# Substitutions in a nanobody against a HicB-like antitoxin

The target was a HicB-like antitoxin domain-containing protein from Magnetospirillum: MERSYFAVVEASASGDIGVWFPDFSGCVTAGGSYSEALLNAREALQFHVDGMVEDGEAIPEPTPFENLPADRGHLAVALVSVSLQSRSKRINITMDEALLALIEARTNNVSGFLAEAARDRLASLR

The starting binder was a 114-residue nanobody: QVQLVESGGGLVQAGGSLRLSCAASGSISNYYSMGWYRQAPGKQRELVAAISKGGFTKYADSVKGRFTLSRDNAKNTVYLQMNSLKPEDTAVYYCNVKSRRSYWGQGTQVTVSS

Modelled complex:
């Protein structure tokens, strides 16, 4: 699954091209050229998001272009894509035995059933 | 796995200065981002300043012009020079380095009295 986020390209104090992401504080990189800076930005964003997923942090929704911070010093705004890698983590839970039996009657994949139920519940908590 | 140890926090009067240090147990030259975050009671942890592997520095708007982030790769240390401190800068300050994973220090308290 892929998502795209805007990156802000700025002149660095060292004379390089700096890149930061409004949606990911602390996700910063630089390069000696626009092309190098944007290639490095793609790598940095992927590392940042992979780390957030591994740590169980929520991935922010992309900020639309019209809501980006205004700044007259920006050299460019670029759209950068990232792959969202889903990774299963083993957990132990306690569950009512009768409820578990009902789930097992409907599926051979209890973990998959519970994950889908959790996603549905999270979506309903607006 | 890297360990991060912050130092330099404390109590200071408004308008004063502090210099935070973060010593890493391993090389910091391999991380794409290094910097400082802070968290005041009841608030979310927020970025204060980050420096990229290539030296590009991004500051929170609230500290721009007052704080300076730097690093010494030979000493595996990241510094935050905090000048013109205000009571609203009061928080626990956390050192952070990022690669495929984020590594966090234990935090150091900064308290700015009026």
């Amino acid at each position: 699954m892929e998502r795209s986020y805007f990156a802000v390209v700025e002149a660095s104090a060292s004379g390089d091209i700096g890149v930061w992401f409004p949606d990911f504080s602390g996700c910063v990189t630089a390069g000696g050229s626009y092309s190098e800076a944007l290639l490095n930005a793609r790598e940095a964003l992927q590392f940042h998001v992979d780390g957030m997923v591994e740590d169980g942090e929520a991935i922010p929704e992309p900020t639309p272009f019209e809501n980006l911070p205004a700044d007259r010093g920006h050299l460019a705004v670029a759209l950068v894509s990232v792959s969202l890698q889903s990774r299963s983590k083993r957990i132990n839970i306690t569950m009512d035995e009768a409820l578990l039996a009902l789930i097992e009657a409907r599926t051979n994949n209890v973990s998959g059933f519970l994950a889908e139920a959790a996603r549905d519940r999270l979506a309903s908590l607006r | 796995q890297v360990q991060l140890v912050e130092s330099g926090g404390g109590l200071v009067q408004a308008g004063g200065s502090l210099r935070l240090s973060c010593a890493a147990s391993g090389s910091i030259s391999n991380y794409y981002s290094m910097g400082w975050y802070r968290q005041a009671p009841g608030k979310q942890r927020e970025l204060v300043a980050a420096i990229s592997k290539g030296g590009f520095t991004k500051y929170a708007d609230s500290v721009k012009g007052r704080f300076t982030l730097s690093r010494d790769n030979a000493k595996n240390t990241v510094y935050l020079q905090m000048n013109s401190l205000k009571p609203e800068d009061t928080a626990v300050y956390y050192c952070n380095v990022k690669s495929r994973r984020s590594y966090w220090g234990q935090g150091t308290q900064v308290t700015v009295s009026s």

Numbering is sequential along each chain, not by an antibody scheme. The site combined target strands carrying Trp20, Val28 and Thr29, a loop at Ser25 and Gly26, and a helical stretch bearing Phe47, His48 and several acidic residues. The nanobody's CDR2 lay against the strands, while CDR1 and CDR3 met the loop and helix.

All structures and outcomes here were computed, with no measured affinities behind them. Each design was made from the best so far, the incumbent, and compared with it.

## Ile51→Leu

Ile51 in CDR2 only grazed target Val28. With leucine there, the design came out level in the prediction. The contact stayed marginal, which probably explains why exchanging these hydrophobic isomers mattered little.

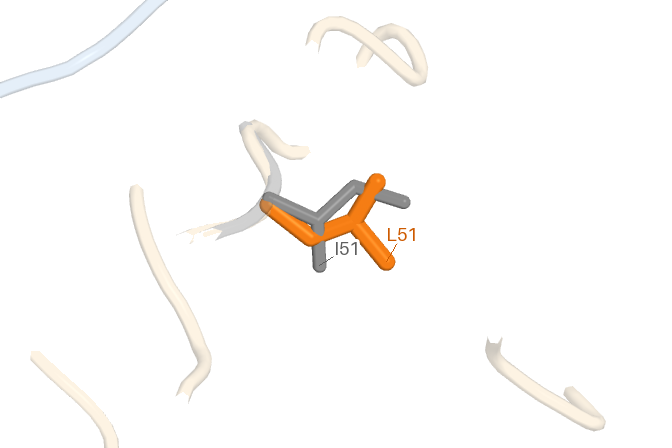
Ile51→Leu, with the old binder laid onto the new pose, the old side chain gray and the new one orange; target residues, blue in close-ups, are too distant to appear here. Here and below, any dashes link polar atoms that lie close in one sampled model; the description keeps to bonds found in a majority of the models.

## Arg100→Lys

Arg100 in CDR3 brushed target Phe47, Gly51 and Glu54. The prediction put the lysine version about even with the incumbent. Lys100 kept the positive charge and a glancing contact with target Phe47, suggesting that arginine's guanidinium had added little.

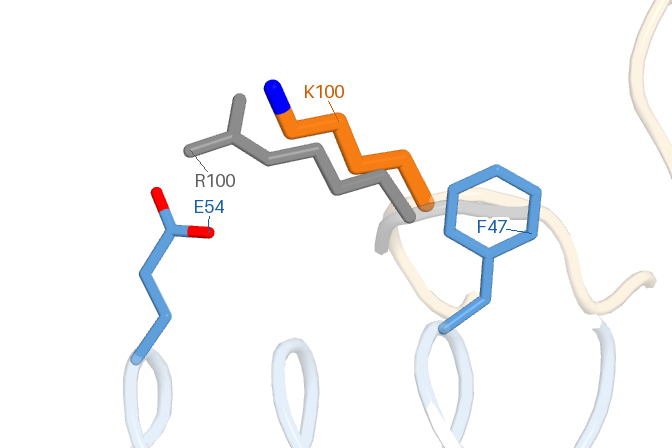
Arg100→Lys beside target Phe47 and Glu54.

## Lys58→Asn, Lys98→Arg and Ser99→Tyr

Lys58 in CDR2 rested on target Trp20. In CDR3, Lys98 lay against target Gly26 and His48, and Ser99 skimmed target Phe47. The combination produced a near tie.

Asn58 and Tyr99 kept their predecessors' contacts, while Arg98 lay against target His48 and formed a salt bridge with Glu57. Elsewhere, binder Asp61 paired with target Arg72, but binder Lys64 approached that same positive charge, and binder Tyr32 lost its hydrogen bond to target His48. Gains and losses may have cancelled.

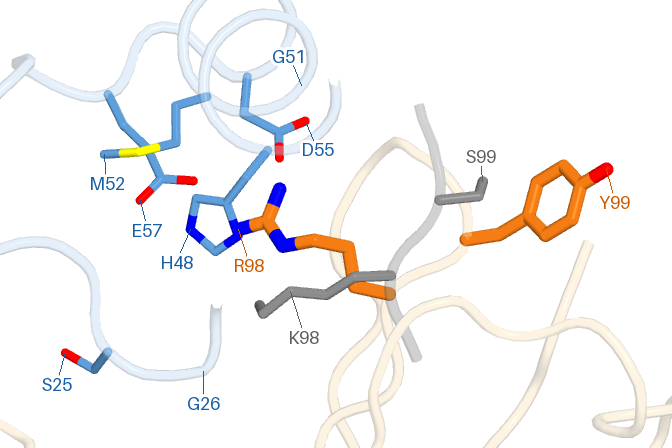
Lys98→Arg and Ser99→Tyr, with target residues including Gly26, His48 and Glu57.

## Ser52→Val

Ser52 in CDR2 sat against target Val28 and Thr29. This single substitution came out far behind in the prediction, and the nanobody could not be placed reliably. Valine's branched side chain may have been hard to fit so close to the strand.

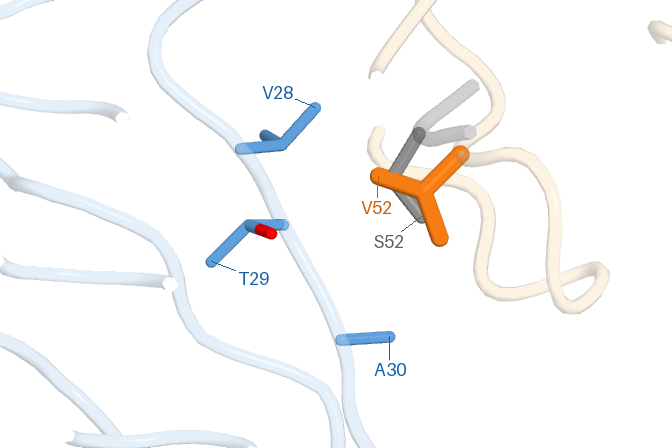
Ser52→Val beside target Val28, Thr29 and Ala30.

## Tyr32→Met, Ser52→Gln and Arg100→His

Tyr32 in CDR1 nestled among target Cys27, Ala44, Phe47 and His48, hydrogen bonding to the histidine. Ser52 met target Val28 and Thr29, and Arg100 skirted the helix. The design fell far behind, with no dependable binding geometry. Crowding by Gln52 was a plausible cause, though its effect was not isolated.

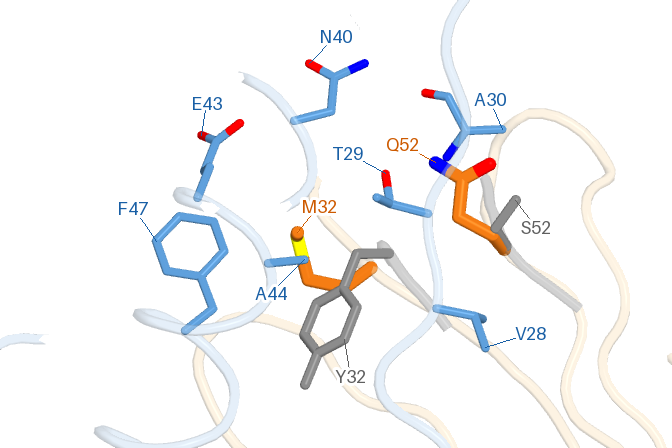
Tyr32→Met and Ser52→Gln laid onto the earlier design's pose, near target Val28, Thr29, Ala44 and Phe47.

## Phe56→Lys

Phe56 in CDR2 covered target Glu10, Ser12, Gly18, Trp20 and Val28. Lysine left the design far behind and its placement uncertain. Although target Glu10 offered an opposite charge, a flexible, charged chain probably could not replace a flat ring on this partly hydrophobic patch.

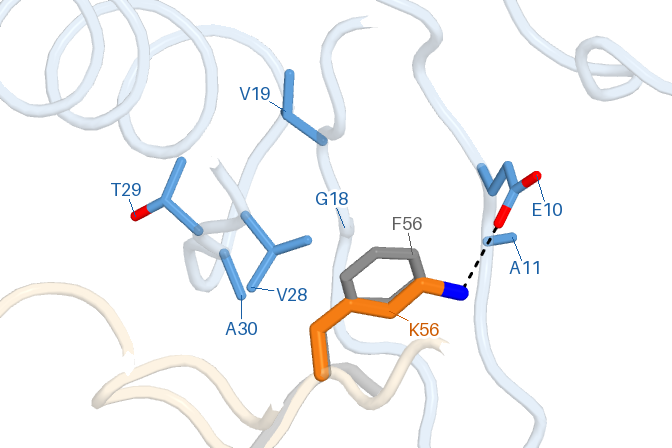
Phe56→Lys, with target residues including Glu10, Gly18 and Val28.

## Ser52→Asn, Phe56→Gln and Lys58→Met

All three original residues lay on the target's strands: Ser52 on Val28 and Thr29, Phe56 across its broad patch, and Lys58 on Trp20. In the prediction, this design trailed by a wide margin. No convincing complex emerged, perhaps because the ring was lost just as position 52 grew.

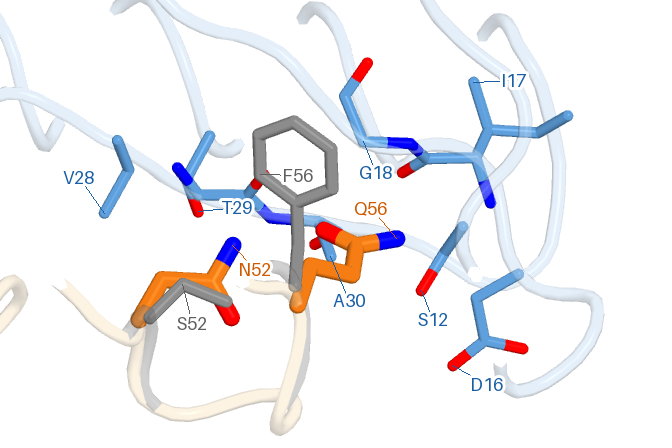
Phe56→Gln and Ser52→Asn laid onto the earlier design's pose, near target Ser12, Gly18, Val28 and Thr29.

## Phe56→Met

Here the ring lying on target Trp20 and Val28 gave way to another hydrophobic side chain. Methionine came out far behind, without a trustworthy pose. Hydrophobicity alone thus seemed insufficient, and the ring's breadth and rigidity probably mattered.

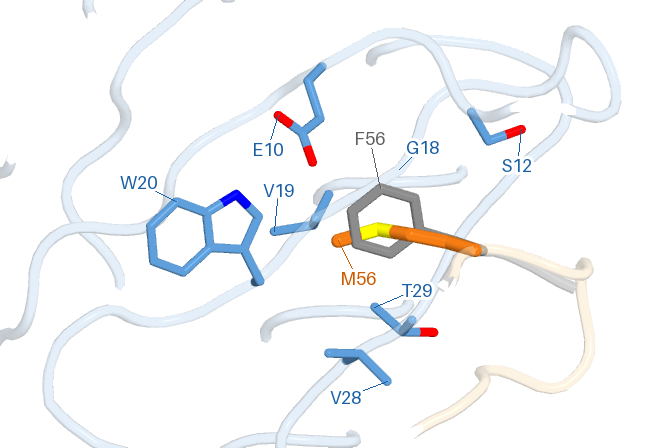
Phe56→Met, with target residues including Glu10, Trp20 and Val28.

## Ser33→Arg, Ala50→Tyr and Phe56→Met

Ser33 in CDR1 hydrogen bonded to the backbone of target Gly26, while Ala50 and Phe56 in CDR2 both touched target Val28. The result was far behind the incumbent, and the interface was unresolved. Met56 had done that alone, so little could be learned about the two bulkier replacements.

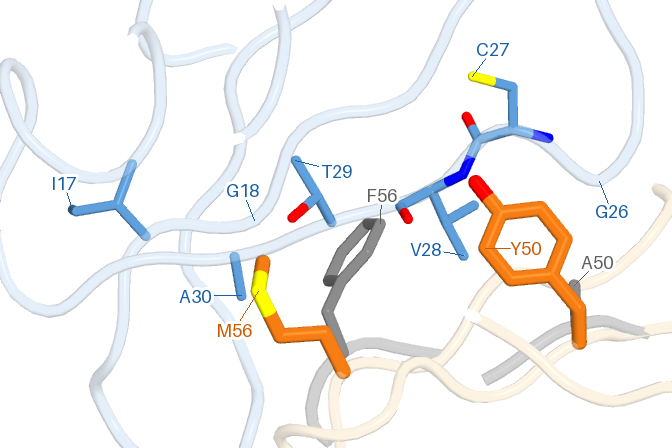
Phe56→Met and Ala50→Tyr laid onto the earlier design's pose, near target Gly18, Gly26 and Val28.

## Ser52→Asp, Gly54→Val and Ser102→Lys

Ser52 contacted target Val28 and Thr29, and nearby Gly54 grazed target Ser14, Asp16 and Ala30. Ser102 in CDR3 just reached target Asp55. This design came out behind in the prediction.

Yet Asp52 kept the packing and added a hydrogen bond to the backbone of target Ala30, Val54 remained peripheral, and Lys102 formed a salt bridge with target Glu57. These contacts did not explain the setback, although stripping water from Asp52's charge might have been costly.

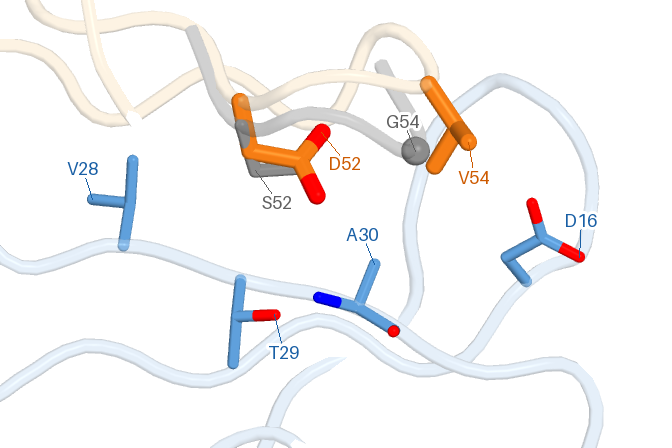
Ser52→Asp and Gly54→Val beside target Asp16, Val28, Thr29 and Ala30.

## Ile51→Pro, Ser52→Leu and Phe56→Met

These CDR2 positions clustered around target Val28, which Ile51 touched lightly and the other two more fully. The prediction placed the design far behind, with no reliable docking. Losing the ring could have sufficed, and proline's backbone constraint or leucine's bulk may have added to it.

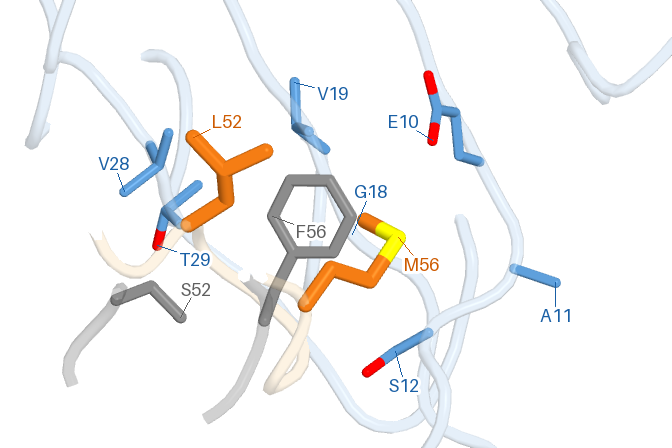
Phe56→Met and Ser52→Leu laid onto the earlier design's pose, near target Glu10, Gly18, Val28 and Thr29.

## Ser33→Thr, Gly54→Gln and Lys98→Arg

Ser33 bonded to the backbone of target Gly26, Gly54 hardly reached the target, and Lys98 leaned on target Gly26 and His48. This design came out ahead in the prediction and became the incumbent.

Thr33 preserved the backbone bond. Gln54 settled against target Ala30, hydrogen bonding to its backbone and to Thr29. Arg98 hydrogen bonded to target His48 and paired with Glu57. Binder Phe56 also reached target Thr29, and the backbone of binder Ser102 bonded to target Asp55, while binder Tyr32 lost its hold on target His48.

Glutamine's amide suits exposed polar groups on a strand, making it a plausible contributor, but the gain belonged to all three together.

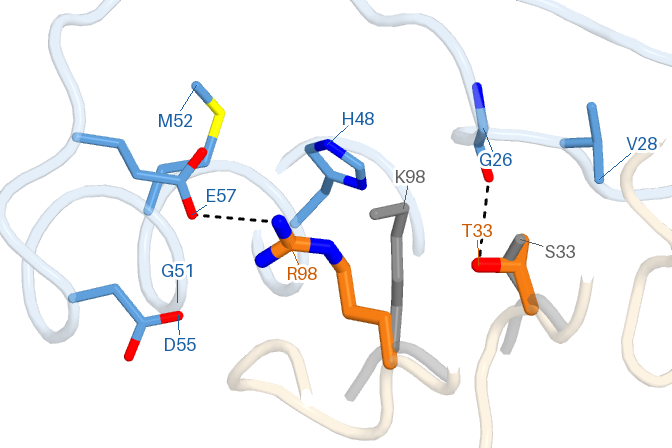
Lys98→Arg and Ser33→Thr, with the old binder laid onto the new pose, near target Gly26, His48 and Glu57.

## Tyr32→Arg

In the new incumbent, Tyr32 rested on target Ala44 and Phe47. Arginine moved the design ahead and was carried forward. Arg32 retained contact with target Phe47 and formed a salt bridge with Glu43, while binder Arg98 gained a hydrogen bond to the backbone of target His48. Arginine probably suited this spot because its long chain could lie against a ring while delivering charge to an acid.

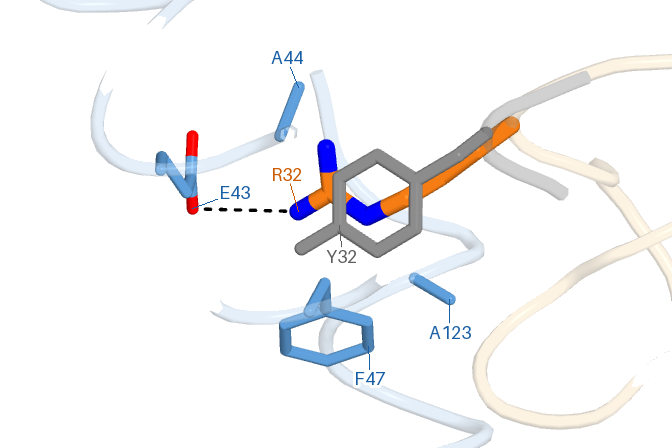
Tyr32→Arg beside target Glu43, Ala44, Phe47 and Ala123.

## Ser52→Ala

Ser52 still abutted target Val28 and Thr29. Alanine came out about level, so serine stayed. Ala52 made the same contacts, suggesting that a compact side chain mattered more than the hydroxyl.

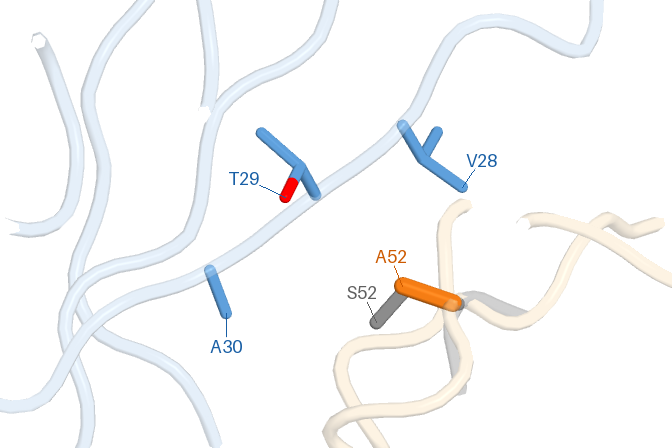
Ser52→Ala beside target Val28, Thr29 and Ala30.

## Ser29→Asn

Ser29 in CDR1 had no consistent partner on the target. The prediction was essentially unchanged, and the incumbent stood. Asn29 found no steady partner either, the likely reason it made no difference.

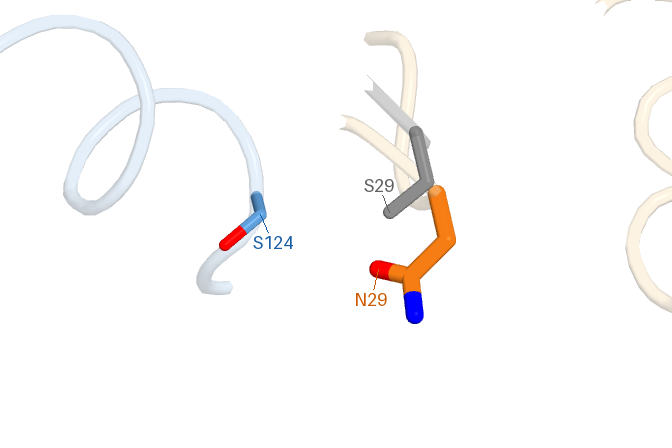
Ser29→Asn with target Ser124.

## Met34→Leu, Thr57→Ile and Ser99→Phe

Met34 in CDR1 and Thr57 in CDR2 made no lasting target contact, while Ser99 brushed target Phe47, Asp120 and Ala123. Together the substitutions came out ahead, and all were kept.

Phe99 packed against target Phe47, and binder framework residue Leu47 gained contact with target Gly26. Leu34 and Ile57 remained without steady partners. Aromatic packing was the most visible explanation, although effects within the nanobody could not be excluded.

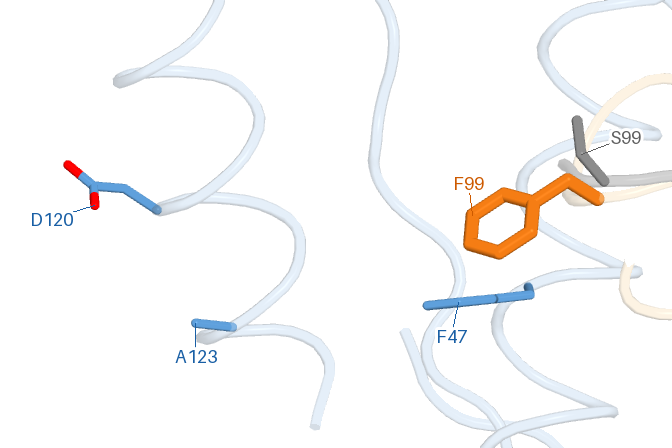
Ser99→Phe beside target Phe47, Asp120 and Ala123.

## Ser52→Gly, Phe56→Tyr and Arg98→His

Ser52 and Phe56 lay on the strands around target Val28 and Thr29, and Arg98 held target His48 through packing and a hydrogen bond to its backbone. The design came out far behind in the prediction.

Gly52 retained only a faint contact with target Val28, and His98 kept the packing but lost the hydrogen bond. Tyr56 covered the old patch, reached target Ala30 and hydrogen bonded to Glu10. The losses at 52 and 98 may have dominated, but tyrosine was never tested alone.

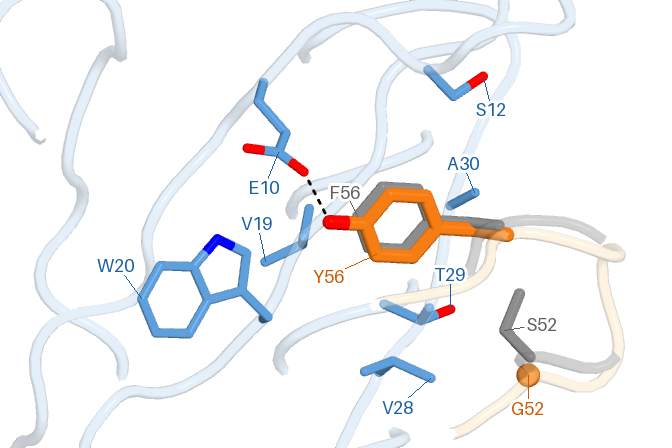
Phe56→Tyr and Ser52→Gly, with target residues including Glu10, Trp20 and Val28.

## The best design and what the target wanted

The best design carried Tyr32→Arg, Ser33→Thr, Met34→Leu, Gly54→Gln, Thr57→Ile, Lys98→Arg and Ser99→Phe. It came out far ahead of the start in the prediction, with a confidently modelled interface.

Its sequence was: QVQLVESGGGLVQAGGSLRLSCAASGSISNYRTLGWYRQAPGKQRELVAAISKQGFIKYADSVKGRFTLSRDNAKNTVYLQMNSLKPEDTAVYYCNVRFRRSYWGQGTQVTVSS

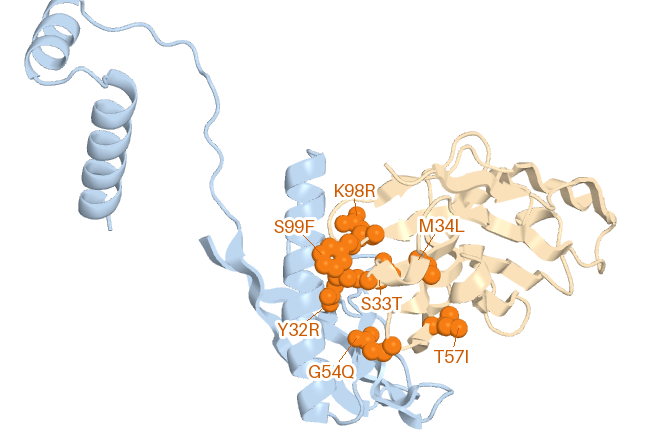
The final complex, with the target pale blue, the binder pale orange and side chains that differ from the start as orange spheres.

On the target's strands, the predictions favored phenylalanine at binder position 56, over target Trp20 and Val28, and a small serine or alanine at 52. Binder Gln54, gained in a combination, supplied hydrogen bonds to target Thr29 and Ala30.

Along the helix, they favored positive charges around an aromatic contact. Binder Arg32, Arg100 and Arg101 paired with target Glu43, Glu54 and Asp55 respectively, binder Arg98 held target His48, and binder Phe99 met target Phe47.

The predictions argued against replacing Phe56 with a flexible chain or putting valine at 52. Other large residues or glycine at 52 appeared only in combinations, all of which fell behind. An added salt bridge did not always bring a gain, and every design that came out ahead kept both Ser52 and Phe56.